# Shaping an antibody against a mycobacterial winged helix domain

An aspartate sits on one of this target's helices, a turn away from a histidine, offering a negative charge for a binder to pair with. The target is a DprA winged helix domain-containing protein from Mycobacterium sp. 1245111.1, and the binder is an antibody Fv. Every structure and binding effect described here comes from computation, and none has been measured in a laboratory.

Target sequence: MAGSRRTGCAKQGEPMSTSANGDELGAQVLNLLQAKDQPLGSILRALAAQGVSRAVASNTIDTLIHQGRIVVTDQRRVQLVRNQPAEAAG

Starting antibody: VH: EVQLVESGGGLVQPGGSLRLSCAASGFTFDTYKIHWVRQAPGKGLEWVASILALLGFTYYADSVKGRFTISADTSKNTAYLQMNSLRAEDTAVYYCARSSEPGAILYWGQGTLVTVSS VL: DIQMTQSPSSLSASVGDRVTITCRASQSISNYLAWYQQKPGKAPKLLIYSASSLQSGVPSRFSGSRSGTDFTLTISSLQPEDFATYYCQQYNSSPSTFGQGTKVEIK

This is the structural model for those sequences.
């Protein structure tokens, strides 16, 4: 999570803000889960195939858990939380 | 039934240490984030730390980073907050808490009081 | 870190009044905002999650709304048991942060 804390990342030709990247990657993870739950490893490999670092991928998963959008089971499967009445409202 | 029970609060001198425990029951412990949230007497709520034991994720407020350590023993369904180098401003009721499925905090313990005083 | 600015810090109102409390986020938090009620000596109680969704068992006089980064808790007809302090909390990102609280006193 805090691995994106910065020194100088905004000013020297640094990559885009991690919050903007996080929103986009979060949406991709949710899209992968629309049809069925997935093993956590499959999600991580899909992100890695796009060049996403392990740290950024872990932050993406944590953010979605923190927001209550996904759960990870004790068999390490990622499931979409579908009974959330406001998951897309806003 | 989800239950969270804090223990380990007490009176401690500045610079001292204390370990809080949060005994959890009624849910699959290591798959949910467990939070510590504190409230100084007469003041508002302040998030302190969180752990997601299944994935080994830990998070800390800047005010406690380097001094506090959150951990868990999944065989005992218990989270811990090790508090070192305590200061007067750490005086608070410490709540253990767990999010609901939508992510907001639904389940709170009763709180345990930590008093840091000379 | 995302700051939550809550207002007013306190208010006094009569039974039956419509009461509004606001929180402003320092940046976008989408709908990831919760409202809590806390009575003296007790743990907070969740009222509203996802900005506008009413938690099970919470009276329908409580409602929440969002306009951009501004969020409002409304009590449509204040009751004596609503004397309490109210907090907003963003859970869009870590660290999760709370507003400073609004104390509601019944005249």

Numbering runs sequentially along each chain, without an antibody numbering scheme. Antibody residues are marked heavy-chain or light-chain, and unmarked residues belong to the target.

That aspartate is D62. In the starting model it forms a salt bridge with heavy-chain K33 and a hydrogen bond with heavy-chain Y59. The heavy chain also reaches the strand around V72, while the light chain meets Q67 and R69. Each step is compared with the current lead, which at first is this starting design.

Step 1. What happens with heavy-chain K33T and Y59L, plus light-chain Y49F? Result: the trio is predicted to be deleterious. The variant has no reliable docked structure, so its contacts are unknown. The heavy-chain substitutions remove the charge and the hydroxyl that engage D62, a plausible cost, but their effect cannot be separated from that of the light-chain change beside P85.

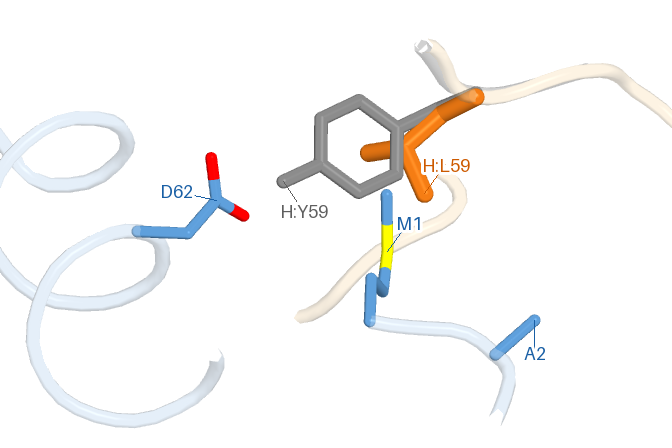
Heavy-chain Y59L, laid onto the earlier pose near D62, with the old side chain in gray, the new one in orange and target residues in blue. In every panel, a dashed line is a polar contact in that particular model; some don't hold up in repeat predictions, and the text doesn't count them.

Step 2. How does light-chain Y91L fare? Result: it underperforms in silico. This CDR-L3 tyrosine rests against Q67, and with leucine the complex cannot be modelled with confidence. The broad ring may supply a surface that the smaller, branched side chain cannot match.

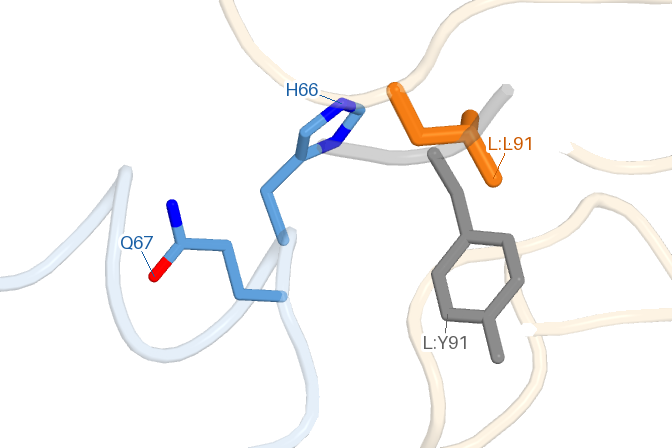
Light-chain Y91L beside H66 and Q67.

Step 3. What about heavy-chain K33N, L55V and F57N? Result: the combination is predicted to be neutral, and the lead stays. It replaces the lysine paired with D62, a leucine skimming I61 and I65, and the ring lying over S58 and D62. The new binding geometry is too uncertain to explain why these changes carry no apparent cost.

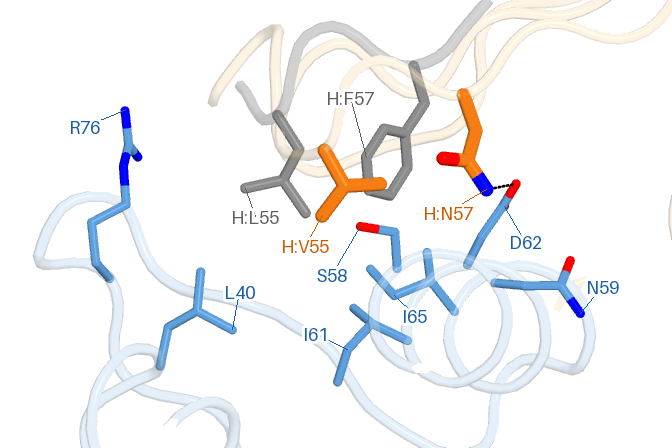
Heavy-chain F57N and L55V near S58, I61, D62 and I65.

Step 4. What does heavy-chain T31I do in CDR-H1? Result: predicted affinity is higher, and this becomes the current lead. Threonine touches V72, T73 and D74; isoleucine keeps V72 and T73, and its hydrocarbon side chain probably suits the valine better. Nearby, heavy-chain T28 gains a hydrogen bond to D74, heavy-chain D30 a salt bridge with R76, and heavy-chain L54 a contact with L40. The gain comes despite heavy-chain Y59 releasing D62 and light-chain Y49 leaving P85.

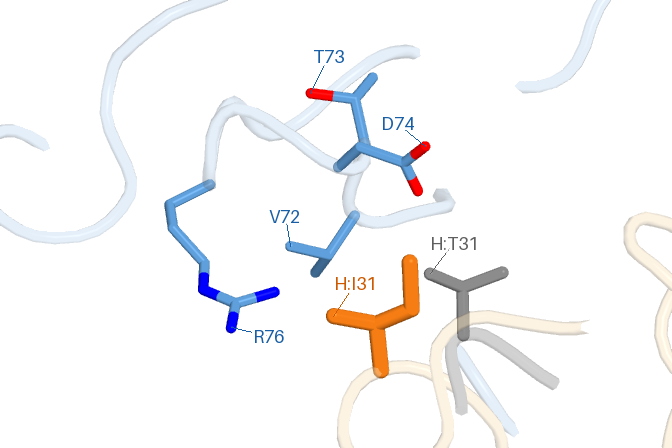
Heavy-chain T31I alongside V72, T73, D74 and R76.

Step 5. How do heavy-chain L55E and light-chain S96T perform? Result: they come out behind in the prediction. The CDR-H2 leucine lies against S58 and I61, whereas the glutamate, in a shifted pose, meets L40 and L44 and forms a salt bridge with the target's R54. Heavy-chain L54 loses V72, and the light-chain threonine lacks even the serine's faint contact with H66. A new salt bridge may not repay the packing it displaces.

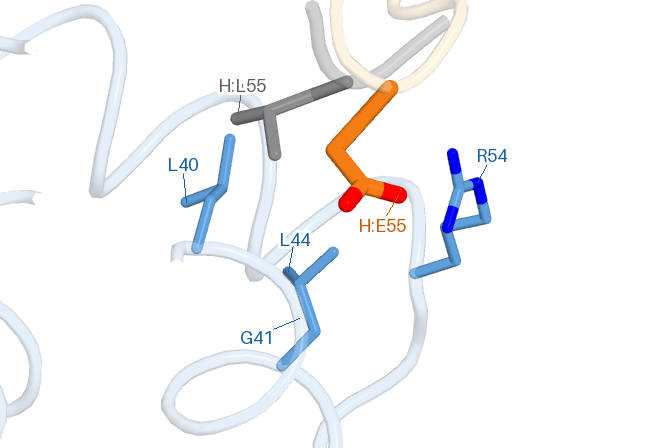
Heavy-chain L55E near the target's L40, L44 and R54, with the old binder laid onto the new pose.

Step 6. What follows from heavy-chain E101R and P102Y in CDR-H3? Result: the pair outperforms the lead by a large margin in silico and is carried forward. The tyrosine settles against V81, which proline only grazes, while the arginine touches V71 more lightly than glutamate does. As the pose adjusts, heavy-chain L55 reaches D62 and heavy-chain Y59 regains its hydrogen bond there. Both the ring and the repositioning could contribute, and neither substitution can take sole credit.

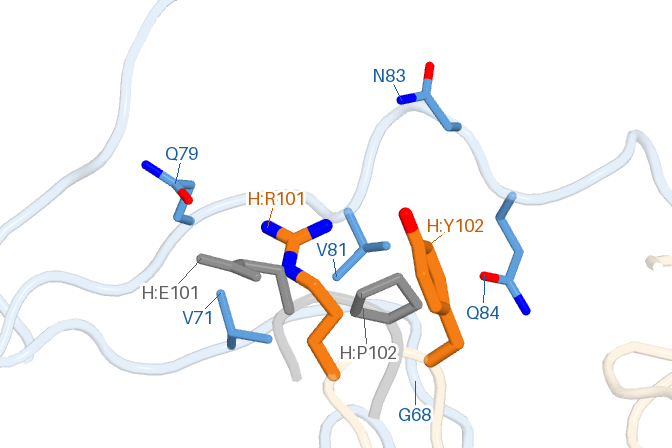
Heavy-chain P102Y and E101R near G68, V71, Q79 and V81.

Step 7. Where do heavy-chain K33T, L55K and F57W leave the design? Result: predicted affinity is lower. Threonine loses the salt bridge to D62 and the hydrogen bond to H66. The new lysine leaves the D62 helix for L40, the tryptophan spreads over L40, L44, S58 and I61, and heavy-chain L54 loses L40 and V72. The ring's broad reach does not appear to make up for the disruption.

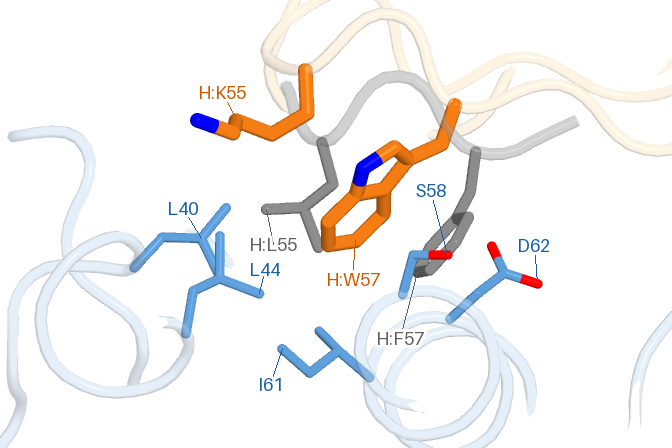
Heavy-chain F57W and L55K near L40, L44, S58, I61 and D62, with the old binder laid onto the new pose.

Step 8. What is the effect of heavy-chain Y59H with light-chain S94E? Result: the prediction is essentially level, so neither is kept. Histidine preserves the hydrogen bond to D62 but drops the one to N59. The glutamate makes fuller contact with H66 than serine does, yet brings a negative charge close to D62, and heavy-chain K33 loses its hydrogen bond to H66. Gains and losses may cancel.

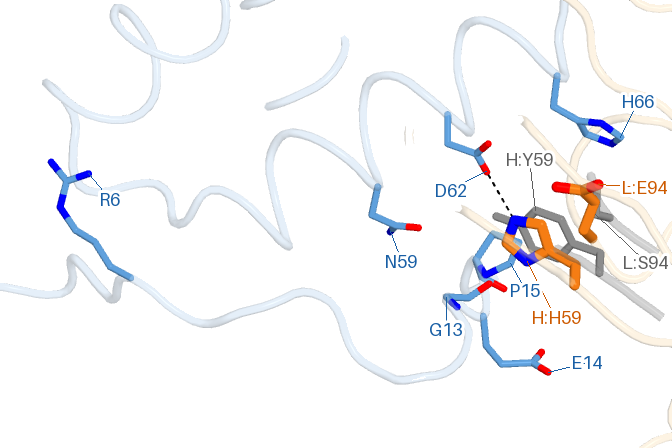
Heavy-chain Y59H and light-chain S94E around N59, D62 and H66.

Step 9. Does light-chain S53P change anything? Result: it is predicted to be neutral and is set aside. In CDR-L2, proline turns a glancing contact with P85 into a closer one. That residue lies in a loop near the target's C-terminus, where extra packing may be worth little.

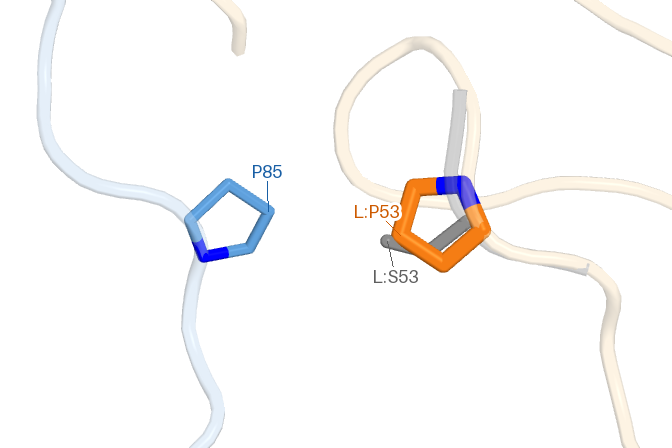
Light-chain S53P next to P85.

Step 10. How do heavy-chain R101K and Y102R compare? Result: predicted affinity is about the same, and the lead stands. Lysine sits more snugly against V71, while the new arginine only brushes V81, and light-chain S50 loses a hydrogen bond to Q84. The tie suggests that the ring on V81 is not the whole explanation for step 6.

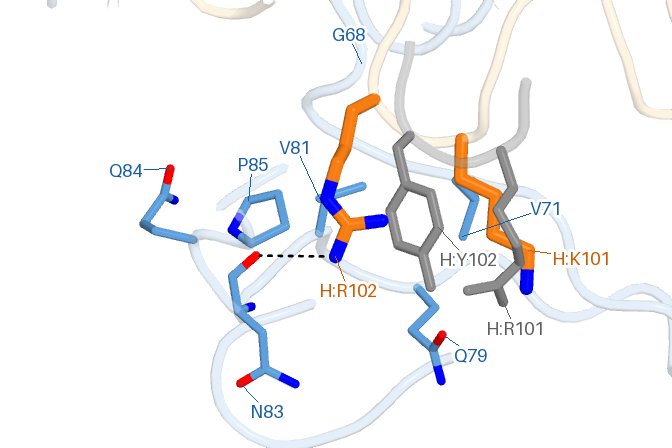
Heavy-chain Y102R and R101K near V71, V81 and Q84.

Step 11. What does heavy-chain L54R bring? Result: this substitution is predicted to be deleterious. Leucine lies against the hydrophobic L40 and V72; arginine abandons both and ends up beside the positively charged R76. Neighbouring heavy-chain L55 also slips from the D62 helix toward V72. Lost hydrophobic contact and charge repulsion are the likely causes.

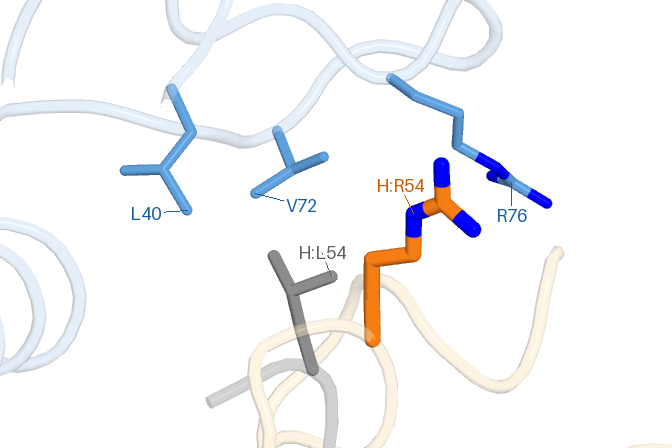
Heavy-chain L54R among L40, V72 and R76.

Step 12. What comes of heavy-chain K33R with light-chain Y32L and S94F? Result: the set comes out ahead in the prediction and becomes the current lead. Arginine keeps the D62 salt bridge and trades a hydrogen bond to H66 for one to the D62 backbone. The phenylalanine rests on H66, which serine hardly reaches, and the leucine keeps Q67 while giving up R69. In the shifted pose, heavy-chain L52 meets I65 and light-chain Y91 bonds to H66 through its backbone, though heavy-chain L54 leaves L40. A closer fit along this helix may explain the shared gain.

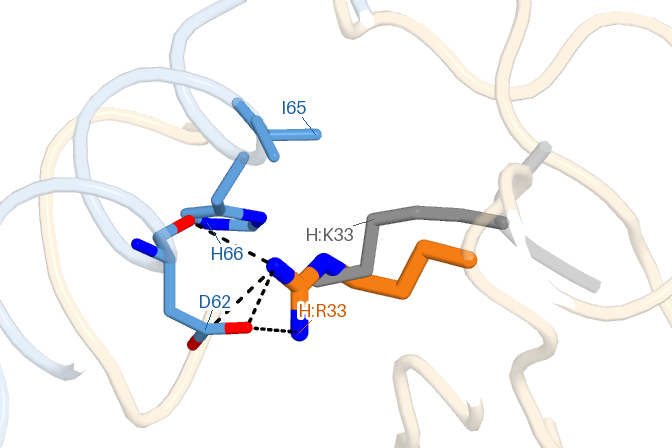
Heavy-chain K33R facing D62, I65 and H66.

Step 13. What if heavy-chain R33K is paired with light-chain L54Y? Result: the variant is level with the lead in silico and is not adopted. Lysine retains the salt bridge and the H66 contact, but the bond to the D62 backbone goes, as do the new contacts of heavy-chain L52 and light-chain Y91. Neither light-chain side chain holds the target. Either positive residue seems to serve, so arginine alone is unlikely to explain step 12.

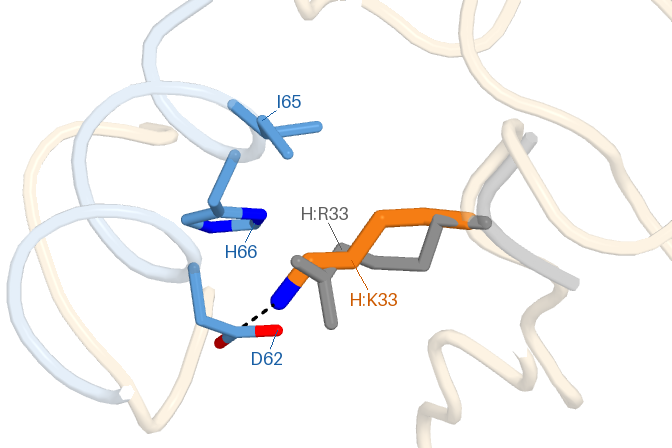
Heavy-chain R33K facing D62, I65 and H66.

Step 14. How do heavy-chain L55N and F57L fare with light-chain S50R? Result: together they underperform in silico. Asparagine swaps packing against I61 and D62 for a hydrogen bond to D62, and leucine touches the same residues as the phenylalanine. The light-chain arginine bonds to N83, where serine only skims Q84. Meanwhile heavy-chain R33 loses H66 and the D62 backbone, and heavy-chain L52 loses I65. The added hydrogen bonds apparently fail to offset a looser hold on the helix.

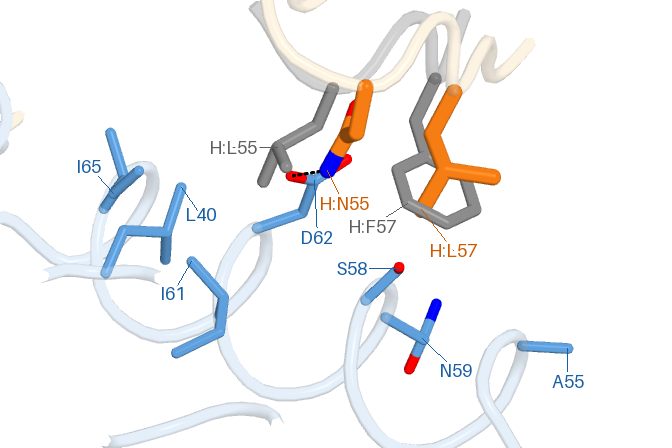
Heavy-chain F57L and L55N along S58, N59, I61 and D62.

Step 15. Does heavy-chain G56A matter? Result: the predicted effect is neutral, so glycine stays. Glycine just grazes A10, and alanine finds no lasting partner. Heavy-chain Y60 also loses Q12, suggesting that these contacts with the target's N-terminal loop count for little.

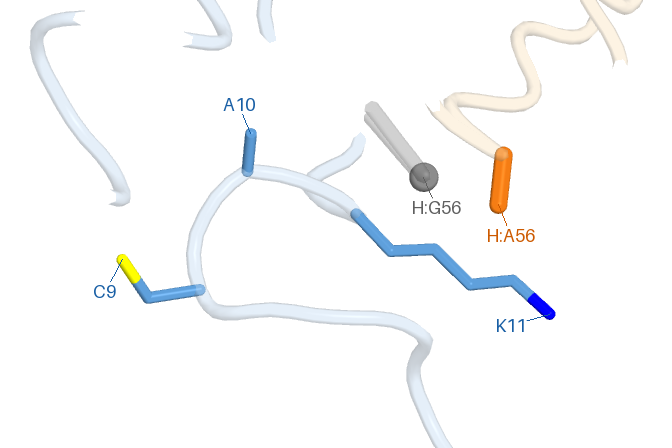
Heavy-chain G56A near C9, A10 and K11.

Step 16. What does heavy-chain F57W do by itself? Result: predicted affinity is about unchanged, and phenylalanine remains. Tryptophan keeps S58, N59 and D62, adds a hydrogen bond to S58, and extends to A55 and the loop from K11 to G13. The contacts do not explain why this earns nothing, but the tie suggests that tryptophan is not the main problem in step 7.

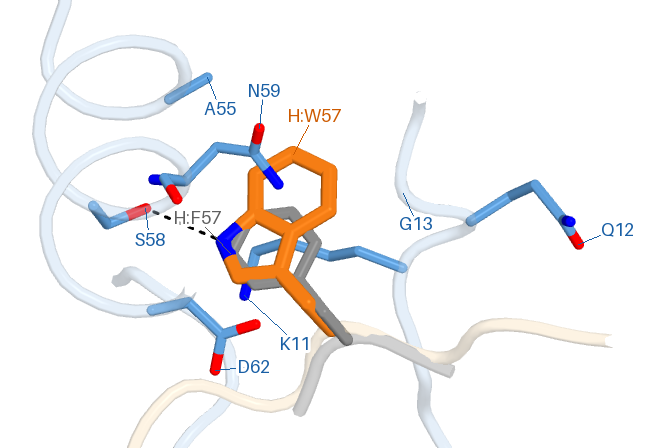
Heavy-chain F57W between the K11 to G13 loop and A55, S58, N59 and D62.

Step 17. And heavy-chain Y59E? Result: it comes out behind in the prediction. Tyrosine touches G13 and hydrogen bonds to N59 and D62. Glutamate loses these contacts and sets its negative charge beside the aspartate. Repulsion probably contributes, given that histidine is tolerated here in step 8.

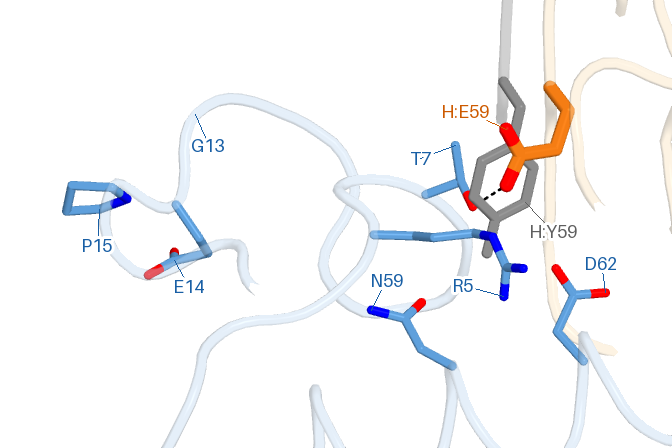
Heavy-chain Y59E near G13, N59 and D62.

Step 18. What happens with heavy-chain T58E and Y59H? Result: the pair is predicted to be neutral, leaving the lead in place. The threonine's hydrogen bonds to the backbone of K11 and G13 give way to a backbone bond between glutamate and G3, hinting at an adaptable N-terminal loop. Histidine again keeps the bond to D62 and drops N59, so the aspartate looks like the more important partner.

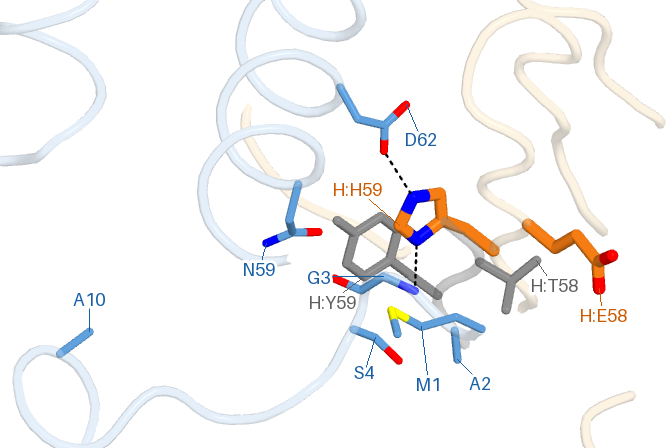
Heavy-chain Y59H and T58E near G3, A10, N59 and D62.

The best design overall is the lead from step 12, which far outperforms the start in silico and has a confidently modelled interface. It carries heavy-chain T31I, K33R, E101R and P102Y, with light-chain Y32L and S94F.

Final antibody: VH: EVQLVESGGGLVQPGGSLRLSCAASGFTFDIYRIHWVRQAPGKGLEWVASILALLGFTYYADSVKGRFTISADTSKNTAYLQMNSLRAEDTAVYYCARSSRYGAILYWGQGTLVTVSS VL: DIQMTQSPSSLSASVGDRVTITCRASQSISNLLAWYQQKPGKAPKLLIYSASSLQSGVPSRFSGSRSGTDFTLTISSLQPEDFATYYCQQYNSFPSTFGQGTKVEIK

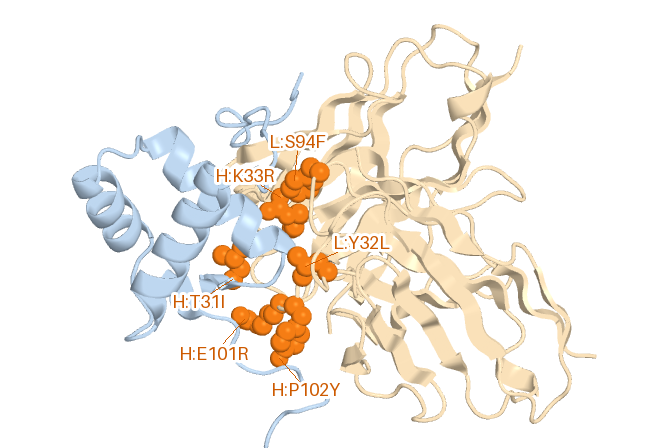
The whole final complex, with the target in pale blue, the antibody in pale orange and side chains that differ from the start as orange spheres.

So what does this target want? Along the helix from D62 to Q67, the predictions favor arginine or lysine at heavy-chain 33 and a hydrogen-bonding ring, tyrosine or histidine, at heavy-chain 59. They also favor a hydrophobic residue at heavy-chain 55, either phenylalanine or tryptophan at heavy-chain 57, and tyrosine at light-chain 91. Phenylalanine at light-chain 94 and leucine at light-chain 32 have support only as part of a combination.

Around V72, the predictions favor isoleucine at heavy-chain 31 and leucine at heavy-chain 54. Near V71 and V81, arginine with tyrosine at heavy-chain 101 and 102 does well in silico, as does lysine with arginine.

They argue against a negative charge at heavy-chain 59 beside D62 and a positive one at heavy-chain 54 beside R76. Polar or charged residues at heavy-chain 55 also look unfavorable, although they appear only alongside other substitutions. Extra contacts with the target's terminal loops bring no predicted reward.